Editing a nanobody against a bacterial bleomycin resistance protein

The target, bleomycin resistance protein: MRQTVIPQLRVLSAERSLPFYVDGLGFSVDWQHQFEPGFPLFLQITREGQTLFLTEHTGDCEVGGAVYLIVPDVDECHRRFRANGVTPTEAPHDTPWGSREMSVTDPDGNRLRFATDAD

The starting nanobody, numbered sequentially like the target: EVQLLESGGGLVQPGGSLRLSCAASGRTSRILLIGWFRQAPGKGREFVATIYTFIPATYYGDSVKGRFTISRDNSKNTAYLQMNSLRAEDTAVYYCAAPRIVKGVITGLESYAYWGQGTQVTVSS

Here is the predicted structure of the unmutated complex.
């Protein structure tokens, strides 16, 4: 079964945020929309089958959101993110509830937690 | 594909009100927003109002701010344009439209790929 929920995160500036998501984390921009030049952007981005919305619009959601992304190998994510200049807020570690997790924080304080479930 | 169908047009006296509907059908999950445009005789198309389907963002043209209100009912895949305090200069064919979602940047009038057939609004004393 594929993703059936698309989380939305508030960003203050897509221009500032997209290098983090695209160059740092390896997301691709599927599309971005603004009504006219200079208007707030609304974007869809995807990484390895996991899709997020990013919005510059006010009145919908606020910065400081959080998402939990289940991935096959969080240590591989860690290696790739570090190679791209991203330093995790929390490096990969085992949890007492049976996962291995890493946390990164975007320029606006949104938290993305990447986790691989233990056996 | 997406199909759009306007309804609710008619003849109204100045100062009156009308409510237009834009019903969407087909692949409605591909509709990012619905915009209303109008075209008076001998003029080009004028932006009236727009509403996103996924977020609570709306925008209005300067000539209708404060008089028109756009809303949506996603359970019916329908956008509404409430037009109050109508004036003779609001007389036009009103169209709803939606952009095509394509990879890359989607902006401006040329991005609108789906258009309804239009509904006539006539404001006459």
């Amino acid at each position: 079964m594929r993703q059936t929920v698309i989380p939305q995160l508030r960003v203050l500036s897509a221009e500032r945020s997209l290098p983090f998501y695209v160059d740092g984390l390896g997301f691709s921009v599927d599309w971005q929309h603004q009504f006219e030049p200079g208007f707030p952007l609304f974007l869809q981005i995807t990484r390895e089958g996991q899709t997020l919305f990013l919005t510059e619009h006010t009145g919908d959601c606020e910065v400081g959101g959080a998402v939990y992304l289940i991935v096959p190998d969080v240590d591989e994510c860690h290696r790739r993110f570090r190679a791209n200049g991203v330093t995790p807020t929390e490096a990969p570690h085992d949890t007492p509830w049976g996962s291995r997790e890493m946390s990164v924080t975007d320029p606006d304080g949104n938290r993305l937690r990447f986790a691989t479930d233990a056996d | 594909e997406v199909q759009l169908l306007e309804s609710g047009g008619g003849l109204v006296q100045p100062g009156g009100s009308l409510r237009l509907s834009c019903a969407a059908s087909g692949r409605t999950s591909r509709i990012l927003l619905i915009g209303w445009f109008r075209q008076a005789p001998g003029k080009g198309r004028e932006f009236v109002a727009t509403i996103y389907t996924f977020i609570p963002a709306t925008y209005y043209g300067d000539s209708v701010k404060g008089r028109f209100t756009i809303s949506r009912d996603n359970s019916k895949n329908t956008a509404y344009l409430q037009m109050n305090s109508l004036r003779a200069e609001d007389t036009a064919v009103y169209y709803c439209a939606a952009p095509r979602i394509v990879k890359g940047v989607i902006t401006g009038l040329e991005s609108y790929a789906y258009w309804g057939q239009g509904t006539q609004v006539t404001v006459s004393s």

Every structure and binding outcome described here is a computational prediction, not a measurement.

The binder's G104, in CDR3, forms backbone hydrogen bonds with the target's D30 and Q32. Would you expect G104L to destabilise the complex? Yes, a large destabilisation is predicted, so the starting sequence remains the working design. The mutant has no reliable pose. Glycine probably allows a close approach or backbone shape that leucine cannot match.

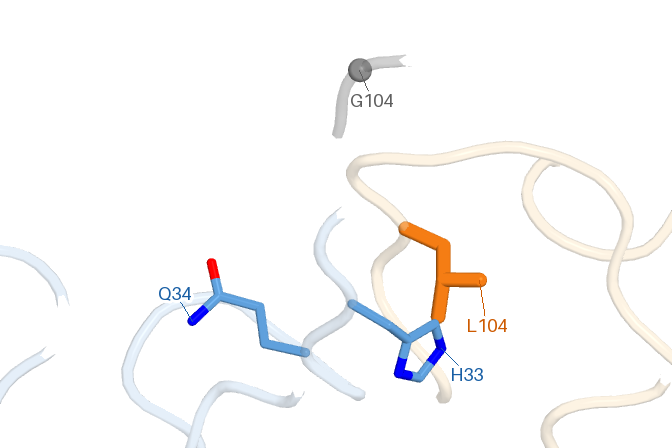
G104L laid onto the earlier design's pose near target H33 and Q34, with the old side chain gray, the new one orange and target residues blue. Each close-up shows one of several predicted models, with close polar atoms joined by dashes; only those that persist from model to model count as bonds in the text.

K103, also in CDR3, only grazes the target's V29 and D30. Is K103W worth making? Probably not, as binding is predicted to fall. The mutant's placement is uncertain, so contacts offer no explanation. A bulky ring may disturb the loop, or the positive charge near target D30 may be missed.

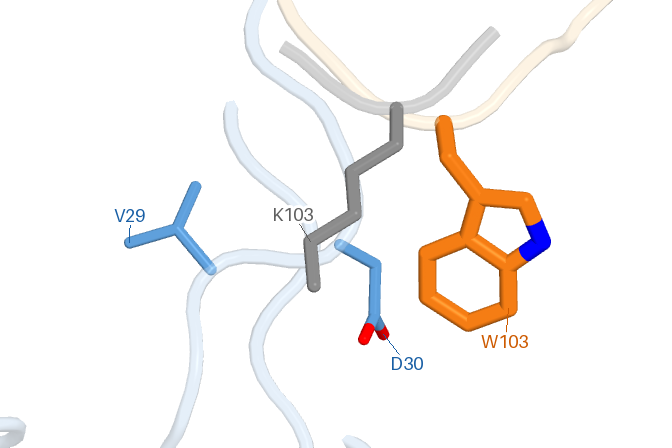
K103W with target V29 and D30.

In CDR2, Y52 hydrogen-bonds to the target's H33 and rests against H33, F42 and H57. Is complex formation favoured or disfavoured by Y52R? Strongly disfavoured, by the prediction, and the edit is dropped. No dependable pose emerges. A flexible, charged arginine is probably a poor substitute for a flat ring among these aromatic side chains.

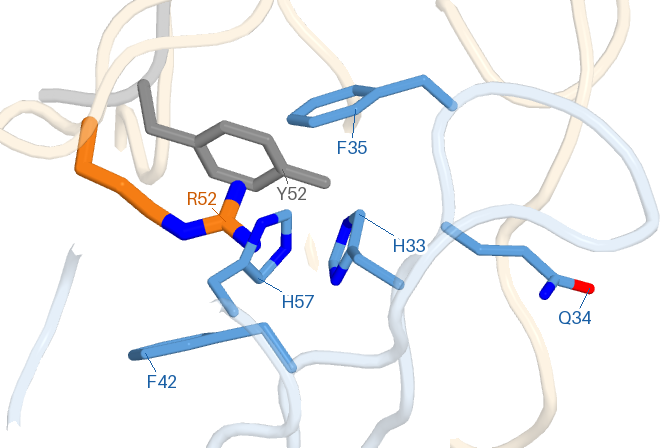
Y52R with target H33, Q34, F35, F42 and H57.

P56, in CDR2, lies against the target's D60. Would you expect P56S to destabilise the complex? No, it is predicted to be much more stable, and this mutant becomes the working design. Serine hydrogen-bonds to D60 through both backbone and side chain, which likely explains the gain, since proline has neither an amide hydrogen nor a hydroxyl to offer. The binder's F54 also gains contact with target F53, and its Y59 with target F35.

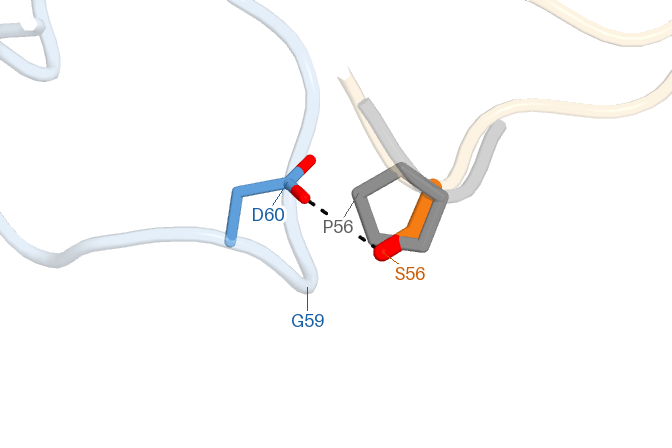
P56S with target G59 and D60.

S111, in CDR3, has no lasting contact with the target. Is S111G worth trying? Probably not: a large loss of binding is predicted, and serine stays. Glycine makes no lasting contact either, so the interface does not explain the result. The extra flexibility may unsettle the loop.

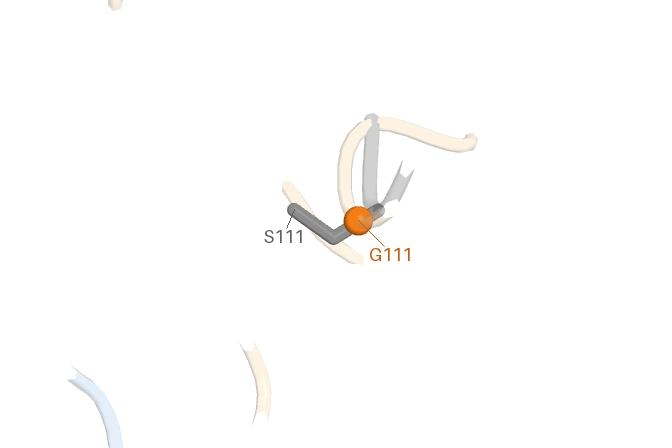
S111G, with no target residue close enough to draw.

P99, near the start of CDR3, also lacks a steady target contact. Does P99I favour or disfavour complex formation? It is predicted to favour it, and the edit joins P56S in the working design. Isoleucine only brushes target H33. The binder's G104 gains a backbone bond to target D30, while its L33 leaves target H33 and its I106 and T107 lose hydrogen bonds to target Q34. These mixed changes give no clear reason, though removing proline may let the loop settle differently.

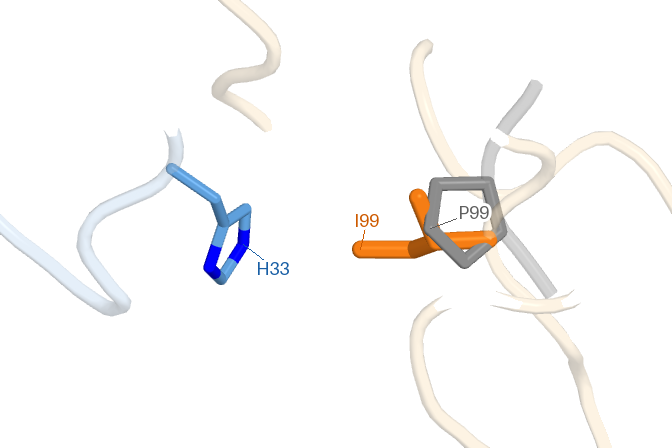
P99I with target H33.

The binder's G104 pairs with the backbone of target D30 and Q32 in this design too. Would you expect G104R to destabilise the complex? Yes, it is likely destabilised, and glycine is kept. Arginine merely skims target D30, W31 and Q32, the position's backbone bonds disappear, and the binder's I106 comes off W31. With leucine also faring poorly, the likely trouble is having a side chain here at all.

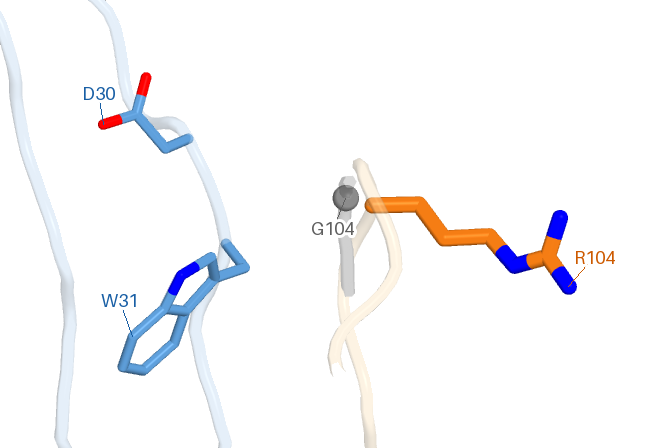
G104R with target D30 and W31.

I55, in CDR2, sits against the target's F42, H57 and D60. Is I55Y a worthwhile edit? Probably not, since weaker binding is predicted. Tyrosine keeps those partners, reaches target Q8 and hydrogen-bonds to target T55. However, amid other shifts, the binder's L32, F47 and Y52 lose contact with target F42, F35 and H57, respectively. The larger ring may win its contacts by displacing others.

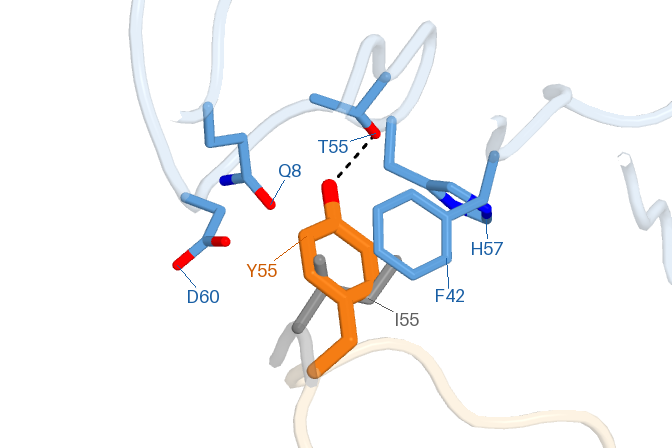
I55Y with target Q8, F42, T55, H57 and D60.

Starting again from I55 and the same target partners, is complex formation favoured or disfavoured by I55S? Neither: the prediction is about the same, and isoleucine stays. Serine still touches target F42 and hydrogen-bonds to D60, while the binder's Y59 swaps its hydrogen bond from target H57 to E36. New polar contacts may offset the lost packing, so this site seems to tolerate shrinking better than growing.

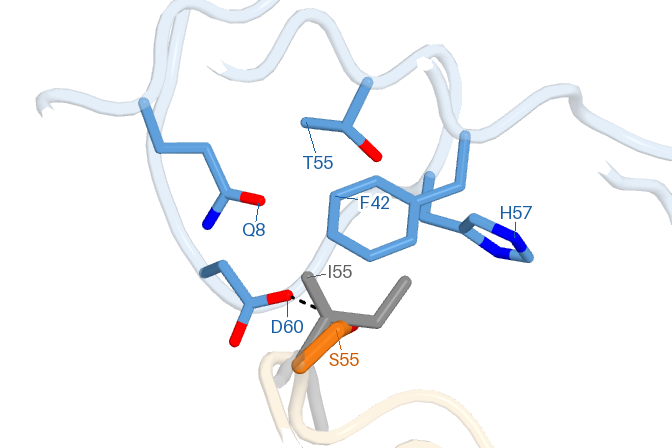
I55S with target Q8, F42, T55, H57 and D60.

The binder's Y59, in CDR2, leans on target F35 and F39 and hydrogen-bonds to H57. Would you expect Y59V to destabilise the complex? Yes, lower stability is predicted, and the edit is set aside. Valine still meets the phenylalanines but cannot bond to H57, and the binder's I55 loses touch with target H57 and D60. Tyrosine's reach and hydroxyl probably help seat CDR2.

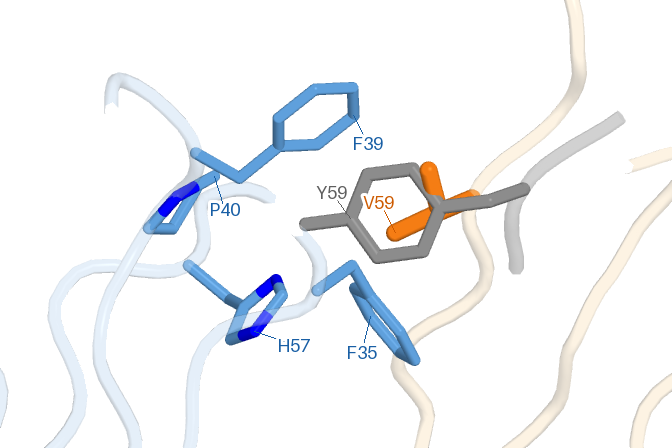
Y59V with target F35, F39, P40 and H57.

V105, in CDR3, rests on the target's Q32. Is V105L worth it? Probably not; binding is expected to weaken, so valine remains. Leucine touches the same residue, and small gains elsewhere come with the loss of the bond from binder Y59 to target H57. The contacts leave the cause unclear, but valine's preference for an extended backbone may suit a segment that pairs with a target strand.

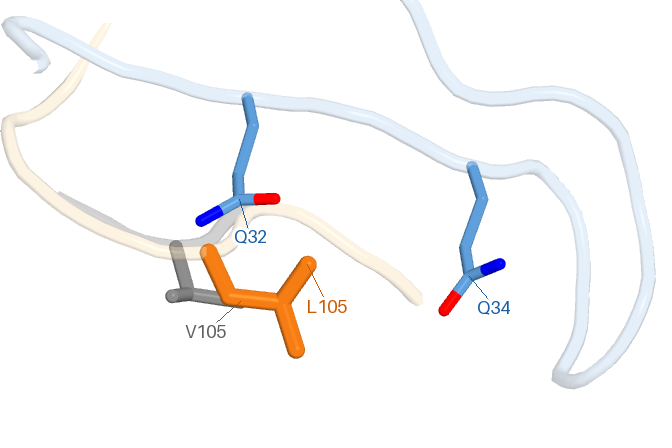
V105L with target Q32 and Q34.

Next along CDR3, I106 presses on the target's W31 and H33 and shares a backbone hydrogen bond with Q32. Does I106S favour or disfavour the complex? Neither, as predicted binding hardly changes, and the working design stands. Serine gives up the packing but keeps the backbone bond, and both it and the binder's T107 now hydrogen-bond to the backbone of target Q34. Better pairing may compensate for the smaller side chain.

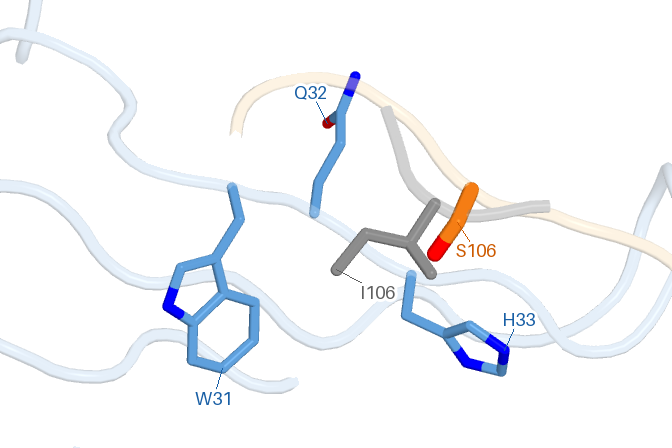
I106S with target W31, Q32 and H33.

The binder's F54, in CDR2, contacts target F42 and F53. Would you expect F54K to destabilise the complex? No, it is likely stabilised, and the edit is carried forward with P56S and P99I. Lysine touches the same rings, and the binder's L33 returns to target H33. No salt bridge appears, so the reason is uncertain. A slim, flexible chain may fit more easily than a rigid ring.

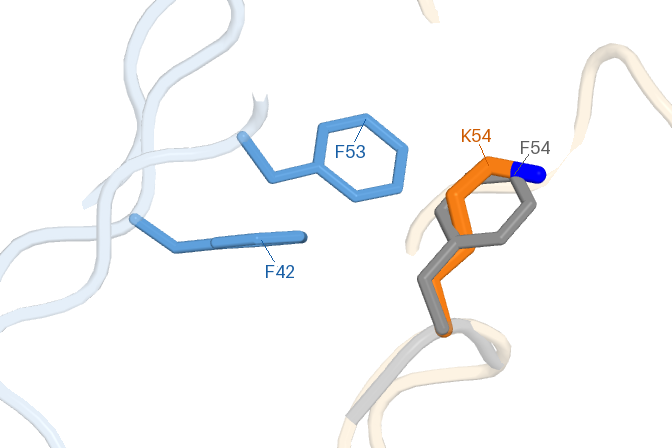
F54K with target F42 and F53.

V102, in CDR3, makes only glancing contact with the target's D30 and W31. Is V102F worth adding? Not for binding, where little change is expected, so it is left out. Phenylalanine is just as peripheral, although the binder's T107 regains its bond to the backbone of target Q34. This side chain probably has little to press against.

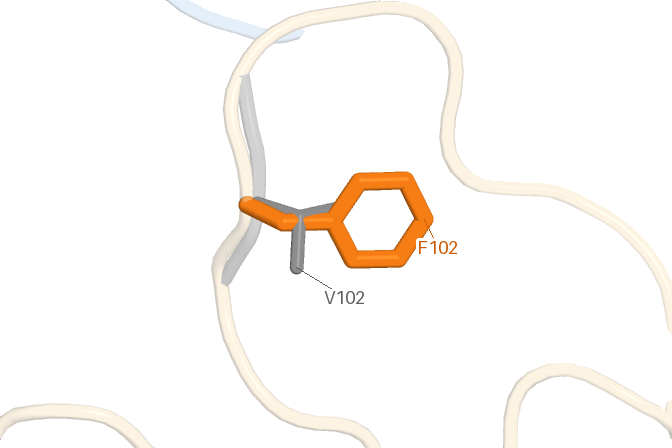
V102F, with no target residue near enough to be shown.

The binder's K54 now lies along target F42 and F53. Is complex formation favoured or disfavoured by K54W? Disfavoured, according to the prediction, so lysine is retained. Tryptophan keeps these contacts and adds target W31, so lost packing is not the explanation. Both aromatic residues trail lysine, suggesting that flexibility or charge matters more here than ring surface.

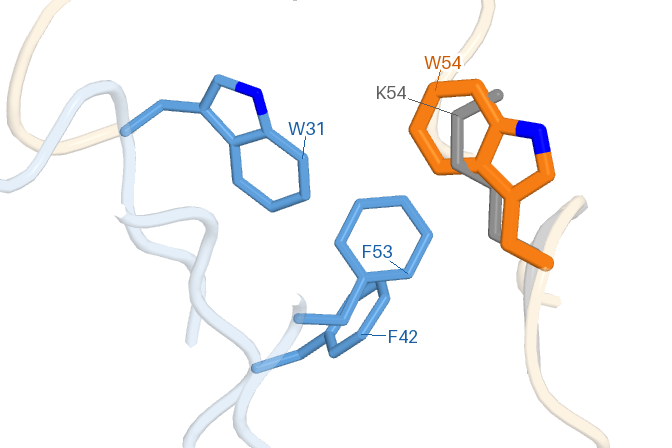
K54W with target W31, F42 and F53.

L32, in the binder's CDR1, nestles among target W31, H33 and F42. Would you expect L32F to destabilise the complex? Yes, the predicted destabilisation is large, and leucine stays. Phenylalanine holds on to H33 alone, and the binder's I106 loses target W31, although its L109 picks up target F35. The ring is probably too bulky or rigid for the space that leucine fills.

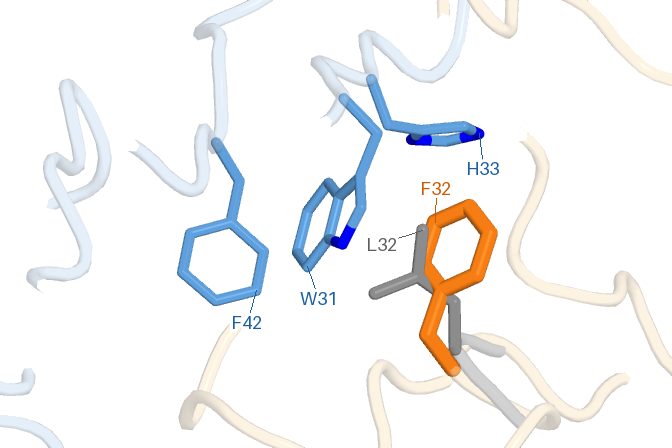
L32F with target W31, H33 and F42.

The best design overall carries F54K, P56S and P99I. It has a confidently modelled interface and is predicted to bind far better than the starting nanobody.

Its sequence: EVQLLESGGGLVQPGGSLRLSCAASGRTSRILLIGWFRQAPGKGREFVATIYTKISATYYGDSVKGRFTISRDNSKNTAYLQMNSLRAEDTAVYYCAAIRIVKGVITGLESYAYWGQGTQVTVSS

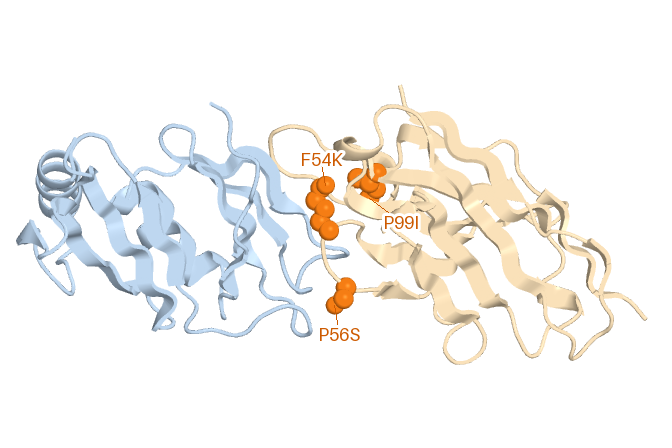
The whole final complex, with the target pale blue, the binder pale orange and the side chains that differ from the start as orange spheres.

For this target, the predictions favour a close fit to the aromatic surface formed by its W31, H33, F35, F42 and H57. On the binder, that means leucine at 32, tyrosine at 52, and a tyrosine at 59 that spans target F35 and F39 while bonding to H57. They also favour serine at binder position 56, donating hydrogen bonds to target D60, and lysine over an aromatic residue at 54. In CDR3, they favour backbone pairing with target D30 and Q32, with glycine at 104 and valine at 105, plus isoleucine at 99 and serine at 111, which may act through loop shape.

Serine appears tolerable at binder position 55 or 106, as does phenylalanine at 102. The predictions argue against replacing G104, Y52 or Y59, loosening CDR3 with glycine at 111, or adding larger rings at 32, 54, 55 or 103. Even where such a ring touches more of the target, predicted binding falls.